The target was a type II toxin-antitoxin system RelE family toxin from Peptostreptococcaceae.

Target sequence: MTERPGEKTSTKCEVELTKYAIEDLENLPDEILDEVETYLDKLEDNMYLGLPLYNRKDYKLKGCRKIYIGDRTYRIVYQVIQEKVYVTEIGEVQEEVANIARVVSIGLRENKIAYKNAHERIAASKVDEADNKDE

Starting nanobody, numbered sequentially along the chain: EVQLVESGGGTVQPGGSLRLSCEVSGTISRYYITGWDRQAPGKQRELVATIGSGGSTDYADSVKGRFAISRDKDKNTVYLEMNNLKPEDTAVYYCDVRHLNVENRKVEHSWGQGTQVTVSS

Modelled complex:
């Protein structure tokens, strides 16, 4: 068993989904959705479970990772985030640093669909663009 | 099945503060995102802030540094602390949740009825 230097620190994390990734769940076959749930549980124990992604000509995904599911027909694409989070204790807002795996896309491997979706969603993550609601 | 109850709206002077609360009840899967939108008269609804189930936050540029979203997982409650309020913050504020409904495996997007925030000189 070989550990990378970063894997000796805490690898536990909170898993969350973007609004886009939540919508992706609806489009999955039931057996794929069950597998997603299994892999998100594993991801909570090891935020580096997926393989790293990189910037390419048609998508910029450095800092993201991928997990193959569905006999490698689907991918989960997620960001590793180690940033402040806001927690309310005793009725007051508190800042804490937490490990977060933020799933941005779950989709078909075919034609790099999951990667292209992740790229577009990360690029469009400015909140001042309304919730993907168009006029 | 999912219900959202907002509170904390009101009228304040410019520079004032308010804290909005949203209690979320009903069956929600662990795969959710919550947040606040707002709609001023004659304007389109705009996203104000979101908080993911893992705690990551995003804000509209117009409220960064003034508003803080937070969550109490034990109470299923989402808060929006609003500081240094300006007249342009006047709007109806809606709490929302987007999640996978575990009973039918369909994504649901739910909003509360909204709470009025008025900033007037």
């Amino acid at each position: 068993m070989t550990e990378r230097p970063g894997e000796k620190t805490s690898t536990k994390c909170e898993v969350e989904l973007t609004k886009y990734a939540i919508e992706d769940l609806e489009n999955l076959p039931d057996e794929i959705l069950d597998e997603v749930e299994t892999y998100l549980d594993k991801l909570e124990d090891n935020m580096y479970l997926g393989l790293p992604l990189y910037n390419r000509k048609d998508y910029k995904l450095k800092g993201c990772r991928k997990i193959y599911i569905g006999d490698r027909t689907y991918r989960i694409v997620y960001q590793v985030i180690q940033e402040k989070v806001y927690v309310t204790e005793i009725g007051e807002v508190q800042e804490e640093v937490a490990n977060i795996a933020r799933v941005v896309s779950i989709g078909l491997r075919e034609n790099k669909i999951a990667y292209k979706n992740a790229h577009e969603r990360i690029a469009a993550s400015k909140v001042d663009e309304a919730d993907n609601k168009d006029e | 099945e999912v219900q959202l109850v907002e509170s904390g709206g009101g009228t304040v002077q410019p520079g004032g503060s308010l804290r909005l609360s949203c209690e979320v009840s009903g069956t929600i899967s662990r795969y959710y995102i919550t947040g606040w939108d707002r709609q001023a008269p004659g304007k389109q609804r705009e996203l104000v802030a979101t908080i993911g189930s893992g705690g990551s936050t995003d804000y509209a540029d117009s409220v960064k540094g003034r508003f803080a979203i937070s969550r109490d997982k034990d109470k299923n409650t989402v808060y929006l602390e609003m500081n240094n309020l300006k007249p342009e913050d006047t709007a109806v504020y809606y709490c929302d949740v987007r999640h996978l409904n575990v009973e039918n495996r369909k994504v649901e997007h739910s909003w509360g009825q909204g709470t009025q925030v008025t900033v007037s000189s």

All structures and changes in binding described here were predicted by computer, not measured in the lab.

## Mutant 1: Y59F and R105S

With Y59F and R105S engineered into it, the nanobody was predicted to be an essentially unchanged partner for the target. In CDR3, R105 had formed a salt bridge with target D30 and lain against L33, whereas serine hydrogen-bonded to target D34. Position 59 made no lasting contact in either form. The pose shifted, giving binder Y31 new hydrogen bonds while R98, L100 and V107 lost some packing, so gains may have offset losses. The starting design remained the reference.

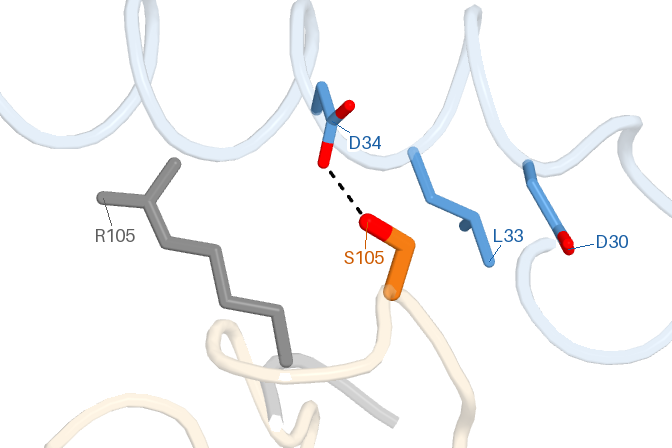
R105S near target D30, L33 and D34, with the old binder laid onto the new pose, the old side chain in gray, the new one in orange and target residues in blue. Here and below, any dashes link polar atoms that lie close in one sampled model; the discussion ignores those that don't recur across predictions.

## Mutant 2: G54N

Compared with the reference, G54N was predicted to reduce affinity sharply. The backbone of this CDR2 glycine had hydrogen-bonded to E16 on a target strand. The mutant could not be placed reliably on the target, so its contacts offered no explanation, and the swap was dropped.

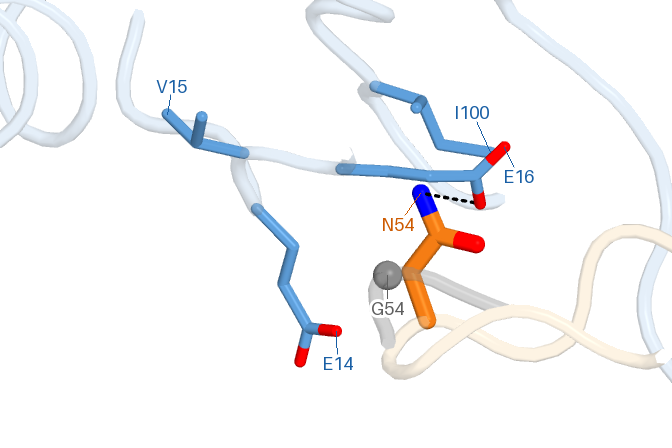
G54N beside target E14, V15, E16 and I100.

## Mutant 3: G54Q and K106Y

The computed effect of G54Q and K106Y on binding was detrimental. Glutamine kept the backbone bond to target E16 and rested against E14, E16 and I100. In CDR3, K106 had leaned on target E26, but tyrosine only grazed L33. The binder moved, losing the salt bridges from its K73 and R105 to target E14 and D30, which may have outweighed the added packing. Neither swap could be blamed alone, and neither was kept.

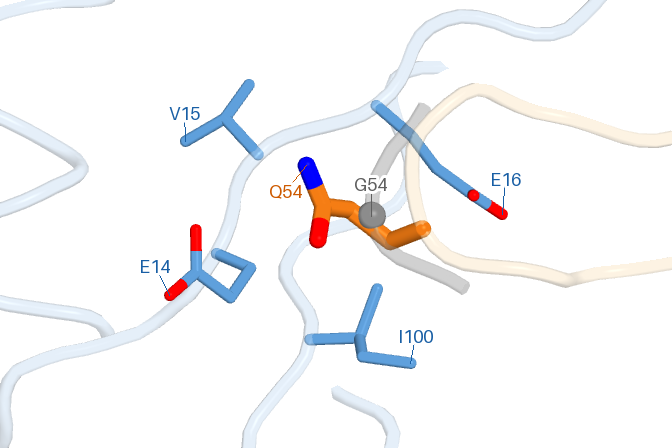
G54Q with target E14, V15, E16 and I100.

## Mutant 4: D58Y and L100W

With D58Y and L100W, the modelled association improved. In CDR2, D58 had lacked a stable partner, while tyrosine lay against target K19. In CDR3, tryptophan retained leucine's contacts with the target's helical residues L25 and L33 and also reached E26. The pose shifted, and binder R105 gained a salt bridge to target E37. Both aromatic side chains plausibly buried more surface, though their contributions were not separated. This mutant became the reference.

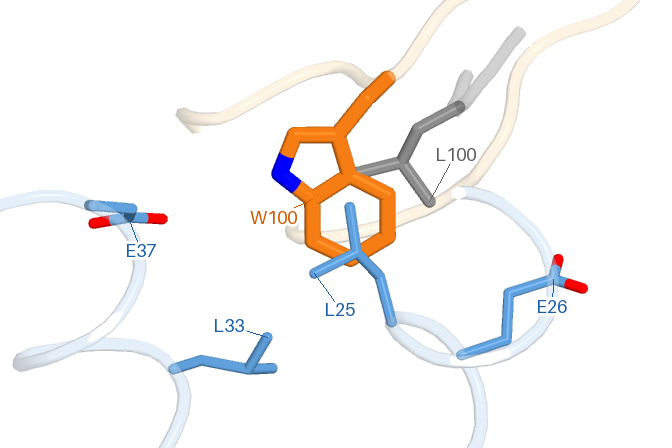
L100W among target L25, E26, L33 and E37.

## Mutant 5: W100K

Once W100K was introduced, the target was expected to find the binder a far looser partner. Tryptophan had covered target L25, E26 and L33, and no dependable pose emerged with lysine. Since both leucine and tryptophan had fitted here, a charged group was probably ill suited to the target's leucines. W100 was retained.

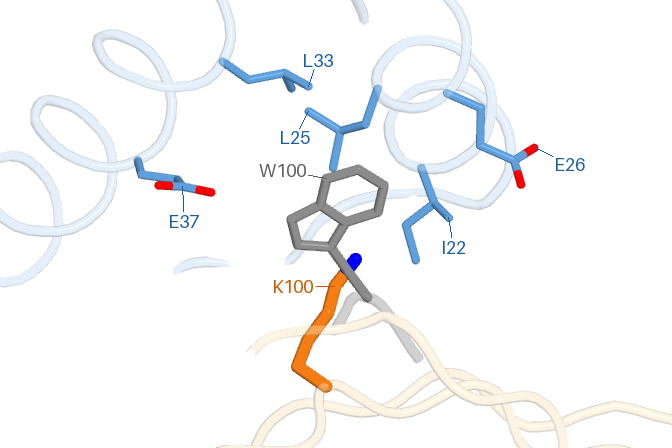
W100K laid onto the earlier design's pose, with target I22, L25, E26, L33 and E37.

## Mutant 6: G54L

Relative to the reference, G54L was predicted to enhance affinity. Glycine had offered only backbone hydrogen bonds, in this design to target E14, E16 and R102. Leucine preserved those to E16 and R102 and settled against target E14, V15, E16 and I100. It likely covered a nonpolar patch formed partly by the glutamates' carbon chains. The swap was carried into the new reference.

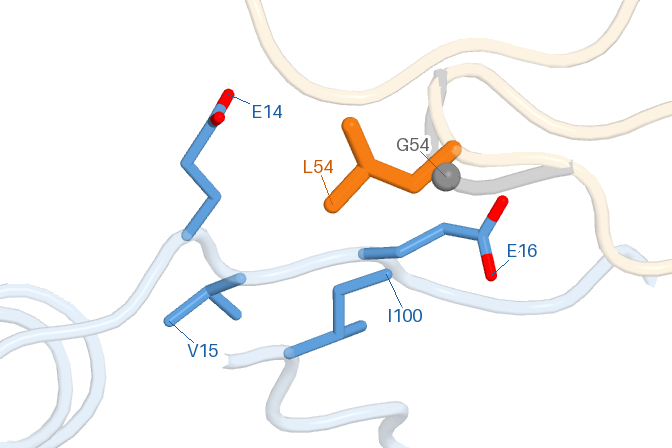
G54L next to target E14, V15, E16 and I100.

## Mutant 7: R30Y and Y59G

The predicted effect of R30Y and Y59G on binding was strongly detrimental. In CDR1, R30 had formed salt bridges with target D41 and E44, but tyrosine managed only a hydrogen bond to E44. Glycine at 59 gave up a faint contact with target D128, and the pose changed. Lost charge pairing was a likely cause, although glycine might also have loosened CDR2. Both swaps were discarded.

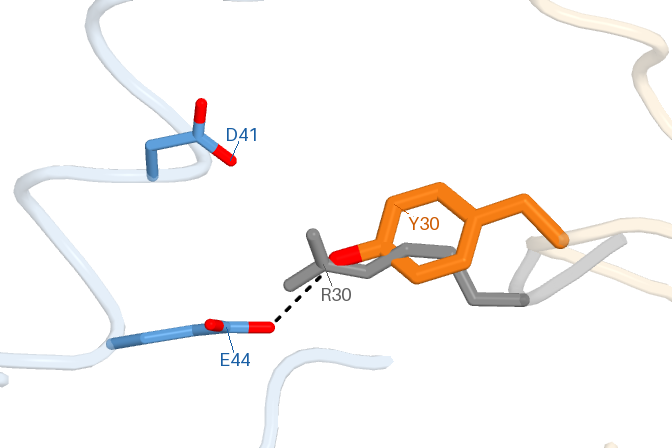
R30Y opposite target D41 and E44.

## Mutant 8: K106N

With K106N, the computed association seemed to hold. Lysine had only brushed target E26 in the reference, and asparagine made no persistent contact, suggesting that this side chain contributed little. The reference stayed as it was.

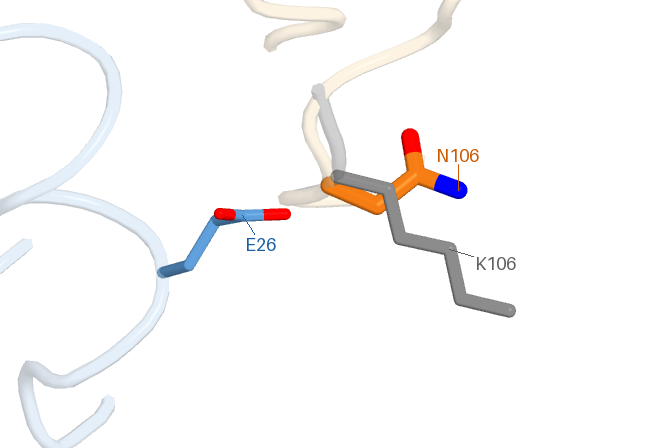
K106N near target E26.

## Mutant 9: L54I

Building in L54I was predicted to make the binder a looser partner. Isoleucine still touched target E14, E16 and I100, but lost V15 and the backbone bonds to E16 and R102. Neighboring binder residues S53 and S56 also lost their backbone bonds to target E16. Branching closer to the main chain may have disturbed the loop's fit, despite the similar size and hydrophobicity. Leucine was kept.

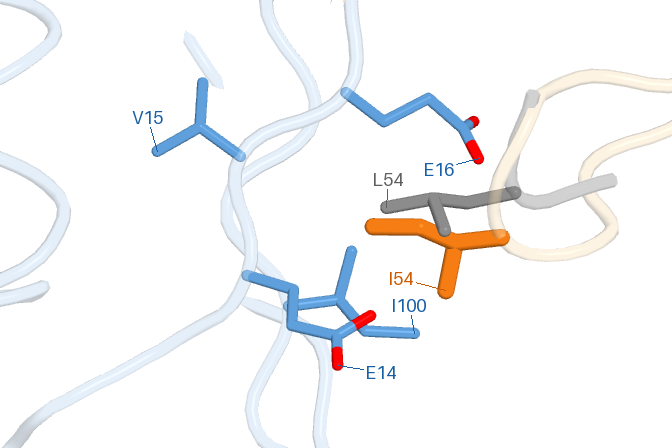
L54I alongside target E14, V15, E16 and I100.

## Mutant 10: V107R

Against the reference, V107R was predicted to lower affinity greatly. This CDR3 valine had rested on target I22 and E26, with a backbone bond to E26. Arginine kept the packing and added salt bridges to target E23 and E26, but lacked that bond. The contacts did not readily explain so large a drop, though fitting a long, charged group beside target I22 may have been costly. The swap was not kept.

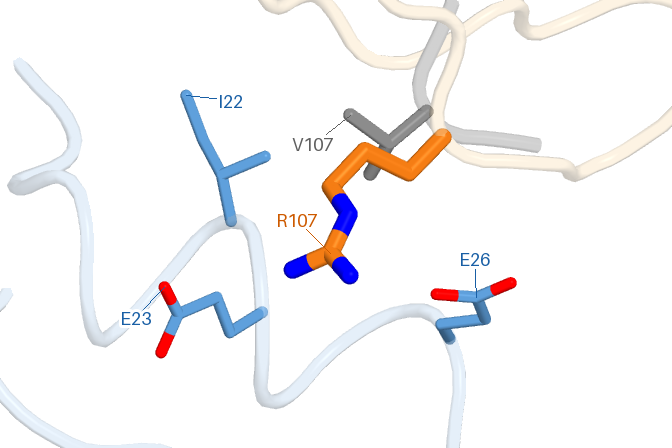
V107R with target I22, E23 and E26.

## Mutant 11: L54H and V107R

The modelled effect of L54H with V107R on binding was severely unfavorable. L54 had engaged the target strand around E16, and V107 the helix at I22 and E26, but the mutant had no trustworthy pose to compare. Because V107R alone had been very damaging, histidine's share could not be judged. Neither swap went forward.

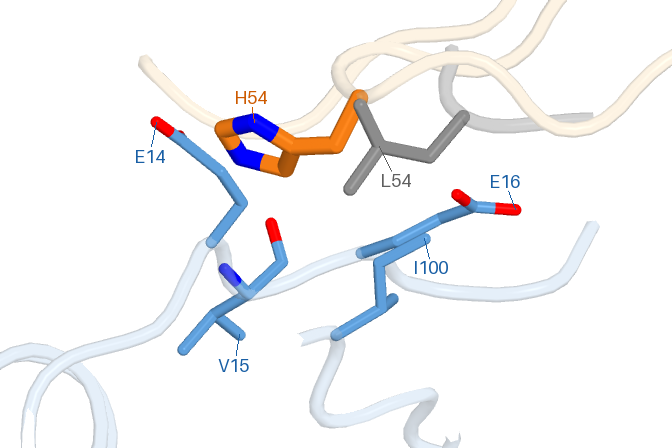
L54H near target E14, V15, E16 and I100.

## Mutant 12: T50I and G55K

With T50I and G55K in CDR2, the predicted association deteriorated. Isoleucine turned a glancing contact with target K19 into packing, while lysine kept glycine's backbone bond to target E16 and paired with E83. Binder K73 also gained a salt bridge to target E14. However, binder L47 left target K19, and binder S53 lost its backbone bond to E16. Those losses may have mattered more than the gains, but neither swap was isolated. Both were dropped.

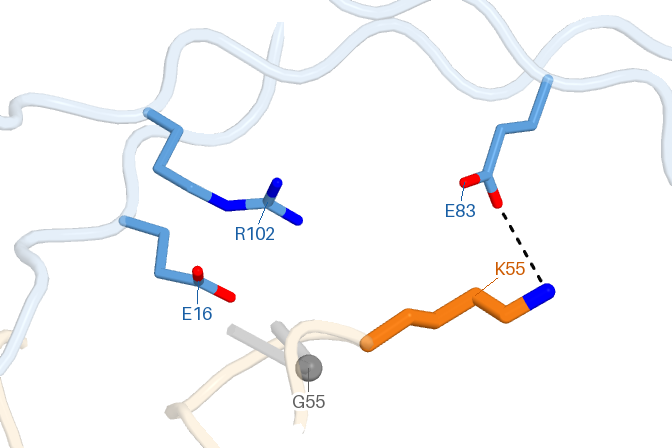
G55K with target E16, E83 and R102.

## Mutant 13: G55N

A binder carrying G55N was expected to be about as tight a partner as the reference. Asparagine maintained the backbone bond to target E16 and added nothing, suggesting that this contact did not require glycine. The reference was unchanged.

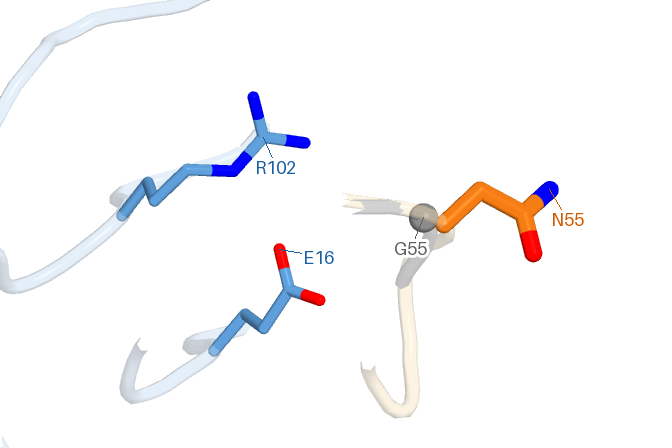
G55N beside target E16 and R102.

## Mutant 14: Y31L and S56E

Together, Y31L and S56E were predicted to reduce affinity from that of the reference. In CDR1, leucine kept tyrosine's contacts with target V15 and L17 but no longer reached L40. In CDR2, glutamate added packing against target T18 but lost serine's side-chain hydrogen bond to E16, and binder S53 lost its backbone bond there too. Either the shorter reach at 31 or a negative charge near target E16 could have been responsible. Neither swap was retained.

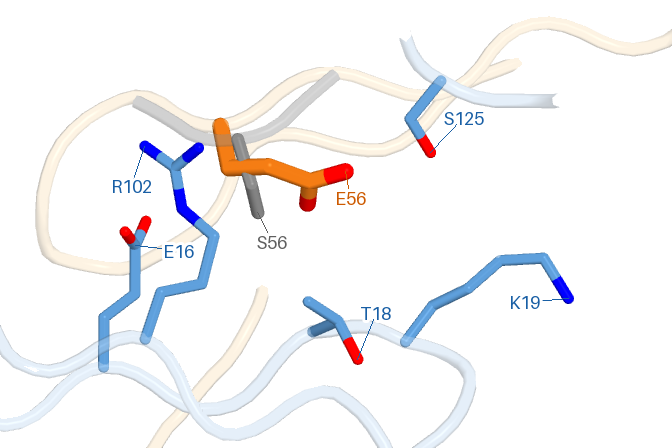
S56E among target E16, T18, K19, R102 and S125.

## Mutant 15: R105K

The computed effect of R105K on binding was favorable. Arginine had formed salt bridges with target D30, D34 and E37, bonded to the D30 backbone and touched L33. Lysine kept only the D34 bridge and lay against D30. Meanwhile, binder W100 exchanged target E26 for V36 and E37, and binder V107 lost its backbone bond to E26. Better seating of the tryptophan may have repaid the lost polar contacts. This mutant became the reference.

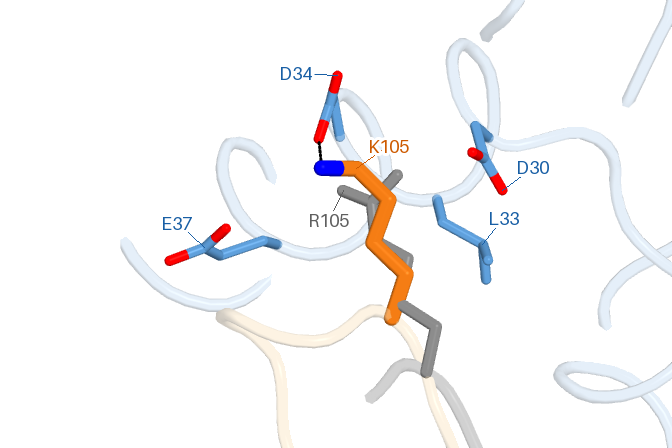
R105K next to target D30, L33, D34 and E37.

## Mutant 16: V102T

With V102T, the modelled association held about steady. Threonine, close to valine in shape, preserved this CDR3 position's packing against target E37 and added a hydrogen bond to it. That bond may merely have replaced one to water. The swap was not adopted.

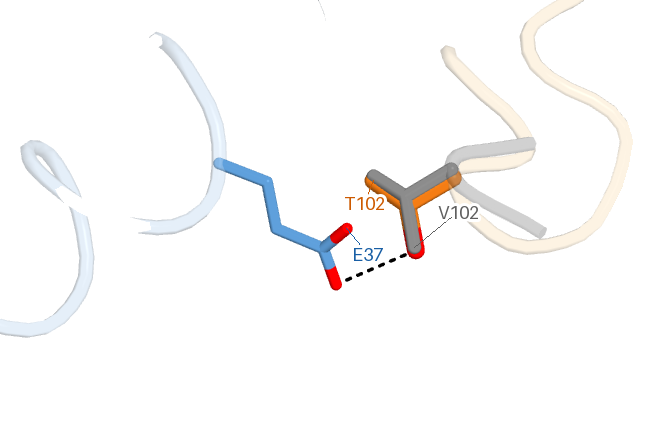
V102T beside target E37.

## The resulting design and the target's preferences

The best design overall was mutant 15, which carried G54L, D58Y, L100W and R105K. It was predicted to bind far better than the starting nanobody, with a confidently modelled interface.

Final sequence: EVQLVESGGGTVQPGGSLRLSCEVSGTISRYYITGWDRQAPGKQRELVATIGSLGSTYYADSVKGRFAISRDKDKNTVYLEMNNLKPEDTAVYYCDVRHWNVENKKVEHSWGQGTQVTVSS

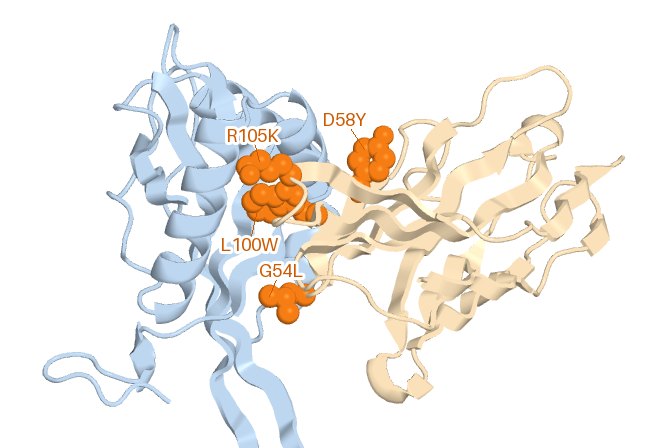
The whole final complex, with the target in pale blue, the binder in pale orange and side chains that differ from the start as orange spheres.

Along the target's strand, the predictions favored a CDR2 whose backbone at positions 53 to 56 hydrogen-bonded to target E16. Leucine was the preferred side chain at 54, covering target E14, E16 and I100, and serine at 56 supplied a hydroxyl for E16.

On the target's helices, they favored a large hydrophobic residue at binder position 100 against target L25, L33 and V36, valine at 107 against target I22, and lysine at 105 near target D34. They also supported binder R30 facing target D41 and E44, binder Y31 on target V15, L17 and L40, and binder Y58 on target K19 and Y20, although these positions, like 56, were tested only in paired swaps. Binder positions 55, 102 and 106 tolerated the small polar replacements tried.

The predictions argued against asparagine or isoleucine at 54, lysine at 100 and arginine at 107, and less firmly against glutamine at 54 or glutamate at 56. Although this face of the target was rich in acidic residues, extra salt bridges were an unreliable guide: well-fitted nonpolar packing and intact CDR2 backbone bonds more often accompanied stronger predicted binding.